A proline in a surface loop gives this site its character. Its ring offers a small, rigid, nonpolar surface, with backbone groups beside it available for hydrogen bonding. It belongs to a phosphoribosyltransferase domain-containing protein from the Parcubacteria group, and the binder is a nanobody. All structures here are models, and every effect on binding is a computed estimate that no experiment has tested.

Target sequence, possibly one domain of the protein: MTVKKQKYTWWQFDRDTRVIAHRIRKLGKKFDGVWGPPRGGLPLAVCLSHALHLPLRSKPTSKTLIVDDIADSGKTLKRFARSRIIATLFYHPQSIVVPNIWLRKKGTKWILFPWEKTA

Starting nanobody: QVQLVESGGGLVRTGGSLRLSCAASGSTSDAVLNKWYRQAPGLQREWIATIFNDGSAYYASSVEGRFTGSRENEETVYLYLNNLEPEDTAVYYCEVRGPGTAGGYWGQGTQVTVSS

Predicted structure:
């Protein structure tokens, strides 16, 4: 059984990062930094750290903005629900965590992120 | 407080159809989607559908093509179950989900029983 893939490009990522940054500013909340679970969360965390002028944190606190590439199963993000703001590029409809912000819904295709190598 | 009521279940023959409804009472102004799950006896709860506020719907592969979700309004969604099989026998649950949540409130569910 072959899973069809959809490419997510650096160009899309650049635009999506700016959209997320805008939405975060509109919340009016103060954050002590940005954190994303490695590895997939790191590209967005780095870029939002720059866009929002916030430190990139090595460990999240109760005031840290939590970011990730996709809320897929939701297991990694579950501990942040209800207590922190979670922003992702993608949301998988079956995920147990609903982010505060997501930009794209995942369909049935596997998402190939631009920082990932193809075999 | 939000209260959810699932309804529309019943006994139906193989190949039959049912319409389940999920009605929320109370404040749902922050809701962004509804989820449907089912749980058959002795099995783990299975996600089967998510219906977003914009009316778009996504389905588990086990039900895609047979089940259709729709939004009536901000408080009510439906799940149309078509071409039912005995393996669809389960208690069906829905949730209303707001942003930044993990899991949610489960009503008592509505029983669907498909006879052969």
């Amino acid at each position: 059984m072959t899973v069809k893939k959809q490419k997510y490009t650096w160009w899309q990522f650049d635009r999506d990062t700016r959209v997320i940054a805008h939405r975060i500013r509109k919340l009016g909340k103060k954050f002590d930094g940005v954190w994303g679970p490695p590895r997939g969360g790191l590209p967005l965390a780095v870029c939002l750290s720059h866009a929002l002028h916030l430190p990139l944190r090595s460990k999240p606190t109760s005031k840290t903005l939590i970011v990730d590439d996709i809320a897929d199963s939701g297991k990694t993000l579950k501990r942040f629900a209800r207590s922190r703001i979670i922003a992702t590029l993608f949301y998988h409809p079956q995920s147990i965590v609903v982010p505060n912000i997501w930009l794209r819904k995942k369909g049935t295709k596997w998402i190939l992120f631009p920082w990932e190598k193809t075999a | 407080q939000v209260q959810l009521v699932e309804s529309g279940g019943g006994l139906v023959r193989t190949g039959g159809s049912l319409r389940l409804s999920c009605a929320a009472s109370g404040s749902t102004s922050d809701a962004v989607l509804n989820k449907w799950y089912r749980q058959a006896p002795g099995l783990q709860r299975e996600w089967i559908a998510t219906i977003f506020n914009d009316g778009s719907a996504y389905y588990a592969s086990s039900v895609e093509g047979r089940f259709t979700g729709s939004r009536e309004n901000e408080e009510t969604v439906y799940l149309y179950l078509n071409n039912l099989e005995p393996e669809d026998t389960a208690v069906y649950y829905c949730e209303v989900r707001g942003p930044g949540t993990a899991g949610g409130y489960w009503g008592q569910g509505t029983q669907v029983t498909v006879s052969s």

Residues are numbered sequentially along each chain, without an antibody numbering scheme. The proline is the target's Pro93, and the nanobody surrounds it with Trp47 from the framework and Thr50, Phe52 and Tyr58 from CDR2. CDR1 reaches the target's Tyr91 and Trp102, while CDR3 lies along its Ile96 to Asn100 stretch. Each round mutates the parent sequence, meaning the best design so far, and is judged against it.

## Round 1: CDR1 and CDR2

Mutating leucine 33 to phenylalanine and threonine 50 to arginine gives a much poorer predicted binder. In the parent, Leu33 rests against the target's Tyr91 and Val98, while Thr50 touches Pro93 and hydrogen bonds to its backbone. The variant has no reliably modeled binding position. Both replacements are larger, so crowding is plausible, though neither can be blamed alone.

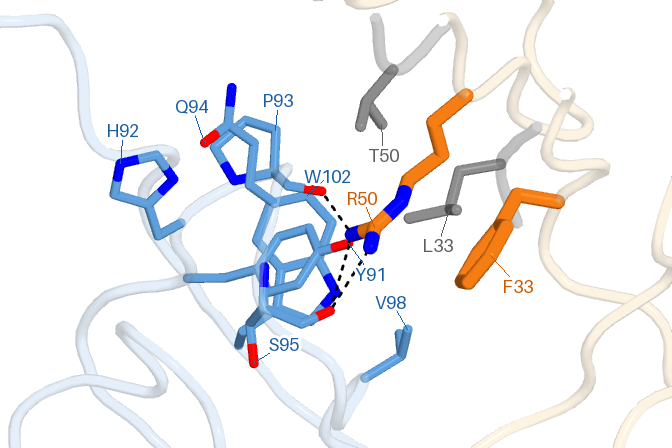
Leucine 33 to phenylalanine and threonine 50 to arginine near the target's Tyr91, Pro93 and Val98, with old side chains gray, new ones orange and target residues blue. Each close-up shows one of several predicted models, with close polar atoms joined by dashes; the description keeps to bonds found in a majority of the models.

## Round 2: Position 100

With glycine 100 to aspartate, the nanobody is a far poorer predicted binder. Gly100 forms main-chain hydrogen bonds with the target's Arg82, Val98 and Pro99, but the variant finds no convincing fit. Glycine permits close approach and unusual backbone angles, and a charged side chain probably interferes with one or both.

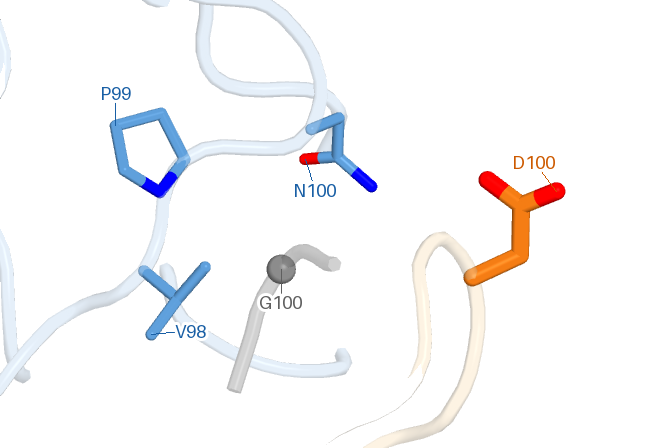
Glycine 100 to aspartate, laid onto the parent's pose beside the target's Val98, Pro99 and Asn100.

## Round 3: Positions 35 and 97

Lysine 35 to arginine, together with arginine 97 to tryptophan, makes a much poorer predicted binder. The parent's Lys35 donates hydrogen bonds to the backbone of the target's Pro93, Gln94 and Ser95. Its Arg97 bonds to the backbone of Ile96 and lies against Val98. The mutant's placement is uncertain. Arginine's flat tip may not fit where a compact amino group does, or the tryptophan may be too bulky.

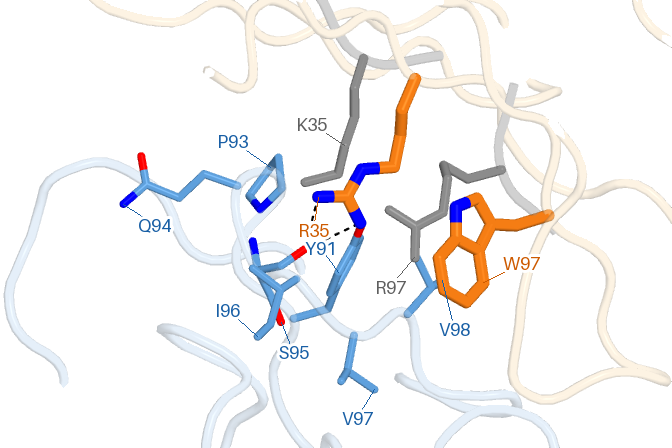
Lysine 35 to arginine and arginine 97 to tryptophan along the target's Pro93 to Val98 stretch.

## Round 4: Position 97

Arginine 97 to leucine yields a comparable predicted binder, and the parent stays. Leucine gives up the hydrogen bond to the target's Ile96 but still lies against Val98. This suggests that the bond is dispensable, or that leucine's nonpolar contact makes up for it.

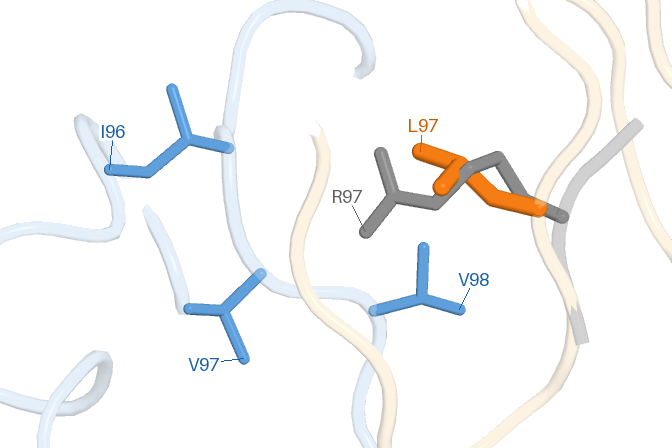
Arginine 97 to leucine beside the target's Ile96, Val97 and Val98.

## Round 5: Positions 33 and 58

Combining leucine 33 to asparagine with tyrosine 58 to isoleucine produces a far poorer predicted binder. The parent's Tyr58 spreads across the target's Pro93, Lys105 and Gly107, a span that isoleucine is unlikely to cover. Asparagine, meanwhile, puts a polar amide where leucine meets the target's Tyr91 and Val98. Either loss could explain why no dependable complex emerges.

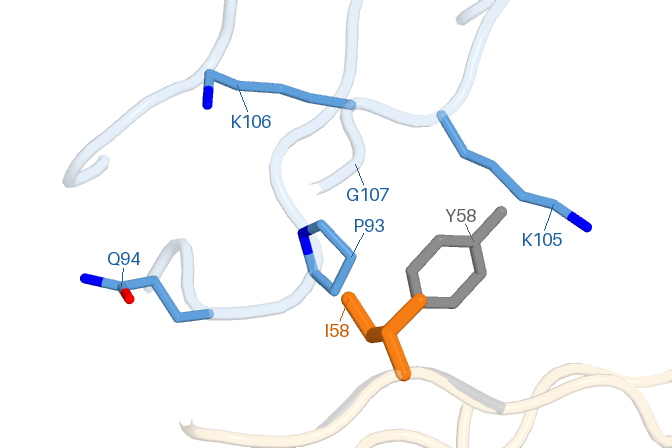
Tyrosine 58 to isoleucine, laid onto the parent's pose near the target's Pro93, Lys105 and Gly107.

## Round 6: Neighbors in CDR3

The variant carrying arginine 97 to histidine and glycine 98 to serine is a poorer predicted binder. His97 keeps contact with the target's Val98 but lacks the bond to Ile96, and Ser98 only grazes Val98, as glycine does. The nanobody's Lys35 also loses its bond to the target's Gln94 backbone. Since leucine gives up the Ile96 bond at no evident cost, a small shift in the interface seems the likelier cause.

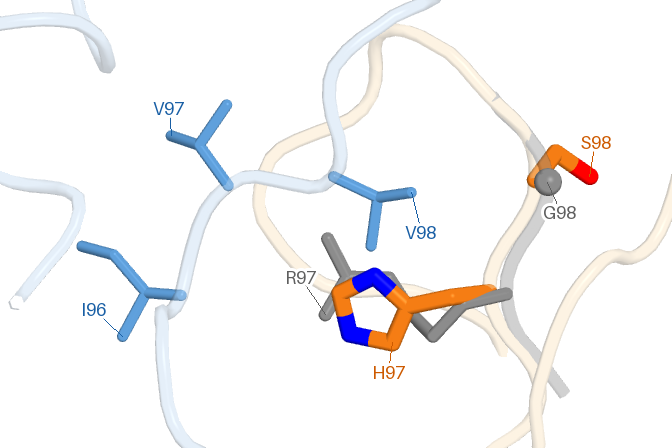
Arginine 97 to histidine and glycine 98 to serine near the target's Ile96, Val97 and Val98.

## Round 7: Position 50

Threonine 50 to glutamate leaves a much poorer predicted binder. Threonine suits the target's Pro93 because it offers both a small nonpolar surface and a hydroxyl for the backbone, whereas the variant cannot be placed with confidence. Glutamate is longer and ordinarily cannot donate a hydrogen bond. Alongside the arginine variant, this suggests little room for long, charged side chains.

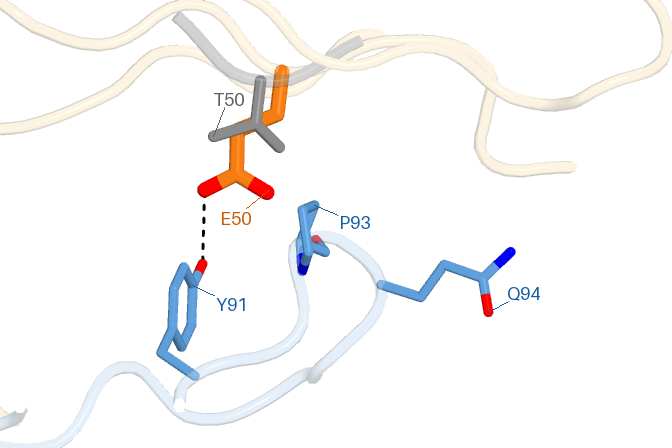
Threonine 50 to glutamate beside the target's Tyr91, Pro93 and Gln94.

## Round 8: Positions 54 and 98

Aspartate 54 to arginine, paired with glycine 98 to serine, gives a far poorer predicted binder. The parent's Asp54 forms a salt bridge with the target's Lys105, while Gly98 makes only marginal contact with Val98. No trustworthy pose remains. Charge repulsion from Lys105 is the natural inference, although the serine may contribute.

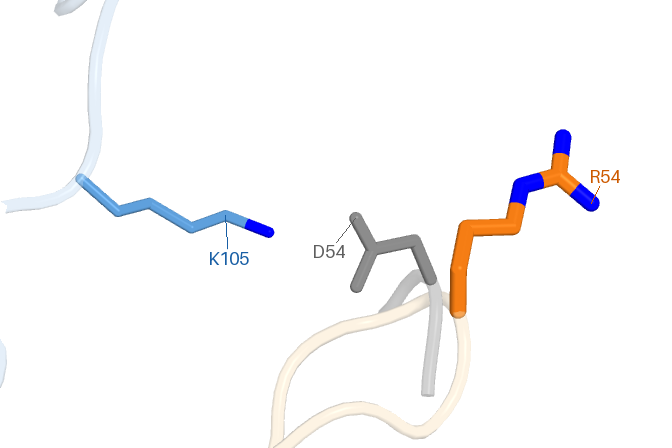
Aspartate 54 to arginine, laid onto the parent's pose next to the target's Lys105.

## Round 9: Position 52

After phenylalanine 52 to leucine, the design is a much poorer predicted binder. The Phe52 ring sits among the target's Tyr91, Pro93, Trp102 and Lys105, and without it the model settles on no clear arrangement. Leucine is also hydrophobic, so the ring's size and flat shape appear to matter.

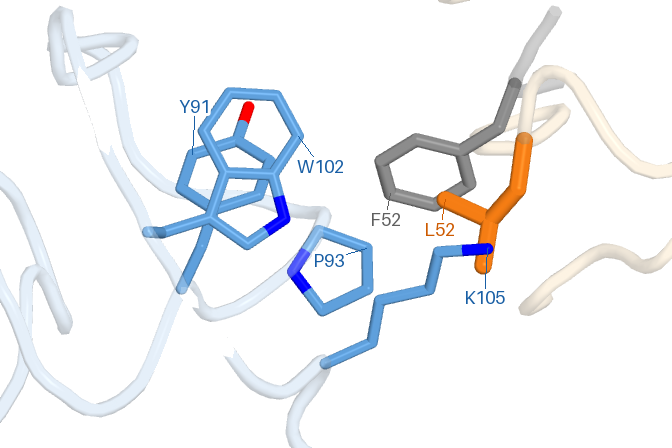
Phenylalanine 52 to leucine, laid onto the parent's pose among the target's Tyr91, Pro93, Trp102 and Lys105.

## Round 10: Position 101

Threonine 101 to serine makes an essentially equivalent predicted binder and is not retained. Both residues form a main-chain hydrogen bond with the target's Val98. That bond does not use the side chain, which probably explains why removing a methyl group matters so little.

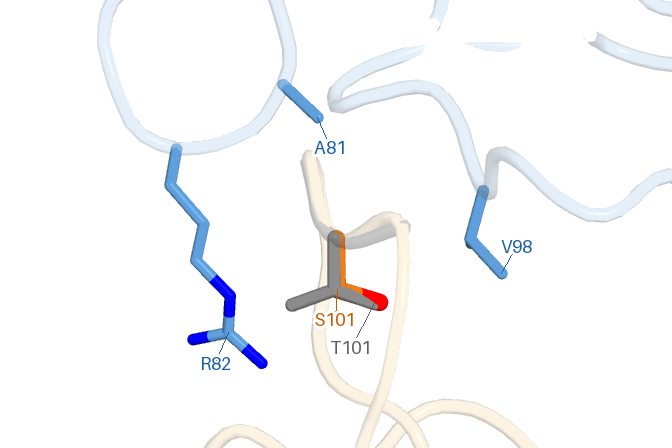
Threonine 101 to serine near the target's Ala81, Arg82 and Val98.

## Round 11: Positions 97 and 101

Arginine 97 to tryptophan with threonine 101 to asparagine results in a far poorer predicted binder. Both original residues engage the target's Val98, and the variant has no well-defined binding mode. Tryptophan 97 also appears in round 3, which casts suspicion on its bulk, but in both cases it has a partner mutation.

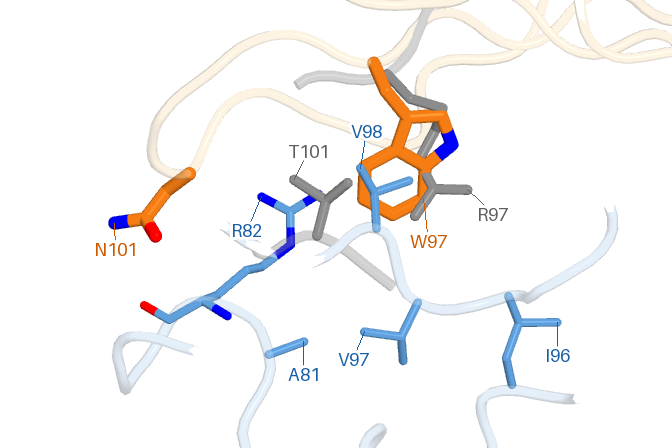
Arginine 97 to tryptophan and threonine 101 to asparagine, laid onto the parent's pose near the target's Arg82, Ile96 and Val98.

## Round 12: Another residue at position 52

Changing phenylalanine 52 to threonine creates a much poorer predicted binder. As with leucine, no credible complex is modeled. A short, polar side chain presumably cannot fill the space between the target's Tyr91, Pro93, Trp102 and Lys105, which strengthens the case for an aromatic ring.

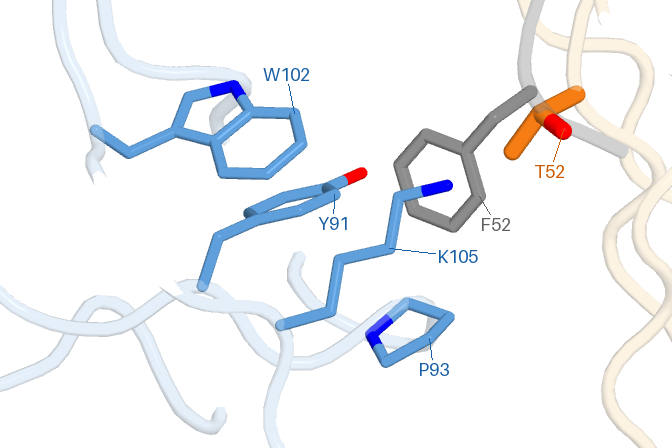
Phenylalanine 52 to threonine among the target's Tyr91, Pro93, Trp102 and Lys105.

## Round 13: Position 99

Proline 99 to arginine gives a better predicted binder, which becomes the parent sequence. The nanobody's proline simply rests against the target's Asn100. Arginine keeps that contact and adds a hydrogen bond to the Asn100 backbone. Proline has no hydrogen bond donor, so supplying one probably accounts for the gain.

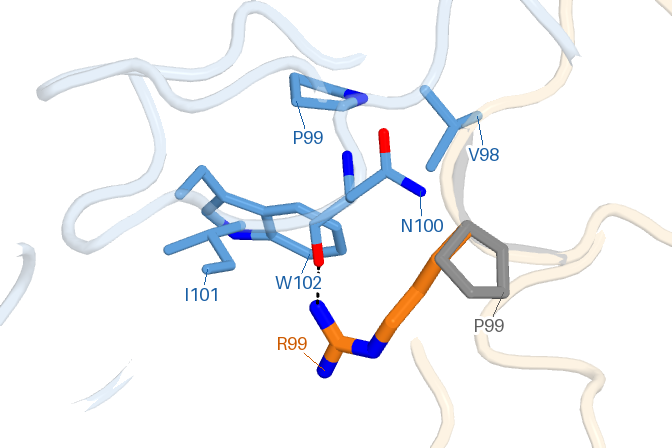
Proline 99 to arginine beside the target's Asn100, Ile101 and Trp102.

## Round 14: Positions 54 and 56

With aspartate 54 to glutamate and serine 56 to aspartate, the nanobody is a better predicted binder, and both mutations carry forward. Ser56's hydrogen bond to the target's Lys105 becomes a salt bridge from Asp56. Glu54 only brushes that lysine in this model, whereas Asp54 bridges to it. More negative charge around Lys105 is a plausible benefit, though the two contributions cannot be separated.

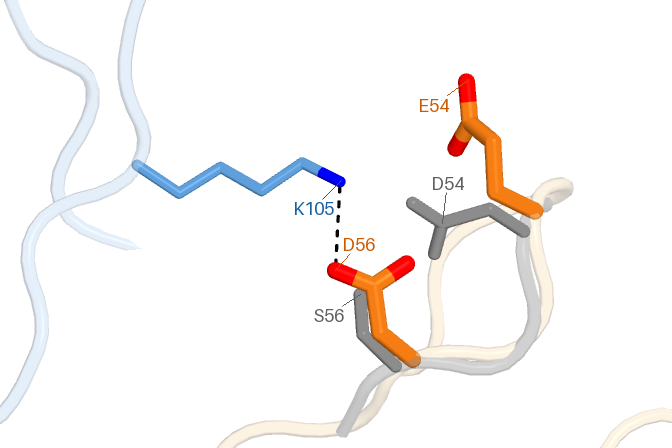
Aspartate 54 to glutamate and serine 56 to aspartate around the target's Lys105.

## Round 15: Positions 58 and 99

Tyrosine 58 to aspartate plus arginine 99 to methionine makes a far poorer predicted binder, with no secure placement on the target. Aspartate removes the ring that covers the target's Pro93, Lys105 and Gly107. Methionine replaces an arginine that bonds to Asn100 and, in the current parent, also leans on Trp102. The earlier parent manages without Arg99, so the missing tyrosine is the stronger suspect.

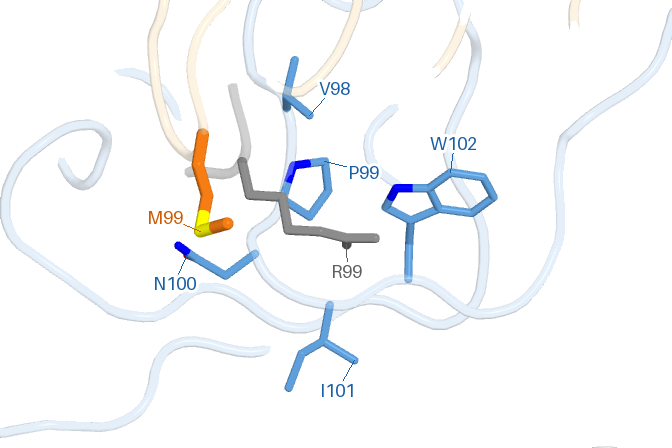
Arginine 99 to methionine near the target's Asn100 and Trp102.

## Round 16: Positions 34 and 98

Asparagine 34 to arginine and glycine 98 to phenylalanine together yield a better predicted binder, the new parent sequence. Position 34 makes no consistent target contact before or after, and Phe98, like glycine, hardly reaches the target's Val98. The nanobody's Val32 regains a contact with the target's Trp102 seen in the starting design. The mutations may steady the binding loops, but their own contacts do not explain the gain.

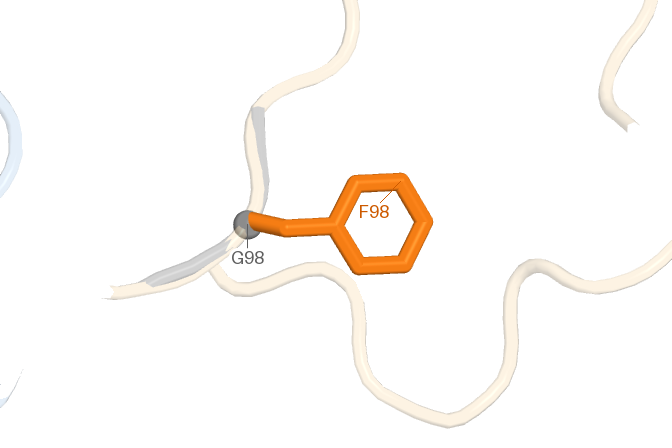
Glycine 98 to phenylalanine, with no target residue close enough to be drawn.

## Round 17: Another residue at position 101

Threonine 101 to histidine produces a poorer predicted binder. In this parent, Thr101 touches the target's Arg82 and bonds through its main chain to Val98, and histidine preserves both interactions. The contacts leave the decline unexplained, although the earlier tolerance of serine hints that small residues fit best.

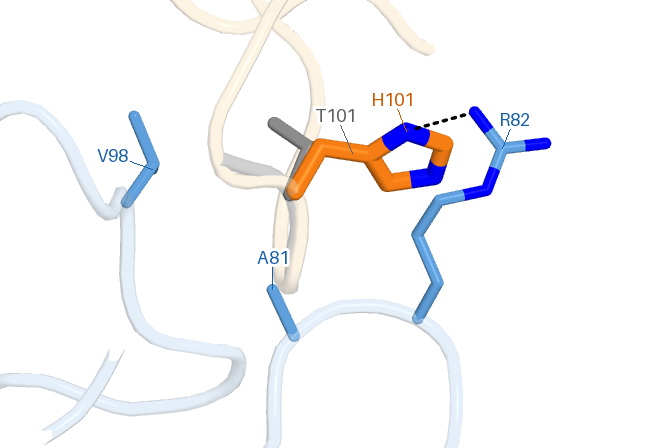
Threonine 101 to histidine near the target's Ala81, Arg82 and Val98.

## Round 18: Positions 33 and 54

The design with leucine 33 to valine and glutamate 54 to aspartate is a poorer predicted binder. Glu54 forms a salt bridge with the target's Lys105 in the current parent, and aspartate keeps it. The shorter Val33, however, scarcely reaches the target's Tyr91 and Val98. That loosened packing is the likelier cause, and a new hydrogen bond from the nanobody's Lys35 to Tyr91 does not offset the loss.

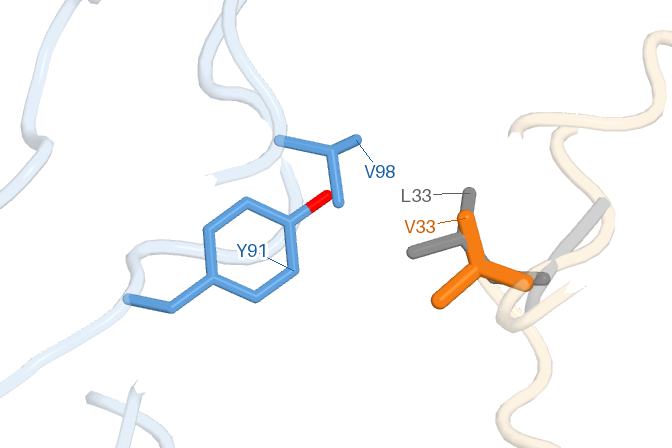
Leucine 33 to valine beside the target's Tyr91 and Val98.

## The resulting design

The best design overall comes from round 16. It carries Arg34, Glu54, Asp56, Phe98 and Arg99, has a confidently modeled interface, and is a far better predicted binder than the starting nanobody.

Final sequence: QVQLVESGGGLVRTGGSLRLSCAASGSTSDAVLRKWYRQAPGLQREWIATIFNEGDAYYASSVEGRFTGSRENEETVYLYLNNLEPEDTAVYYCEVRFRGTAGGYWGQGTQVTVSS

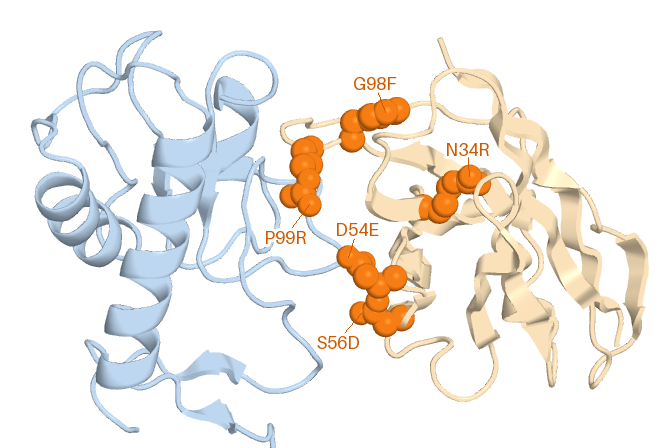
The whole final complex, with the target pale blue, the nanobody pale orange and side chains that differ from the start as orange spheres.

## What the target asks of a binder

The predictions favor a close-fitting surface around the target's Pro93 and Tyr91. Single mutations make the clearest case for an aromatic ring at nanobody position 52 and a small hydrogen bond donor at 50. Paired mutations suggest keeping Leu33, Lys35 and Tyr58 as well. Near the target's Lys105, the models favor acidic residues at 54 and 56.

Along the target's Val98 to Asn100 stretch, they favor glycine at nanobody position 100, arginine at 99 and a small residue at 101, with arginine or leucine at 97 lying against Val98. Arg34 and Phe98 help as a pair, apparently indirectly. The predictions argue against losing the ring at 52, placing long charged side chains at 50, or adding aspartate at 100. Less certainly, they also disfavor positive charge at 54 and a bulky ring at 97.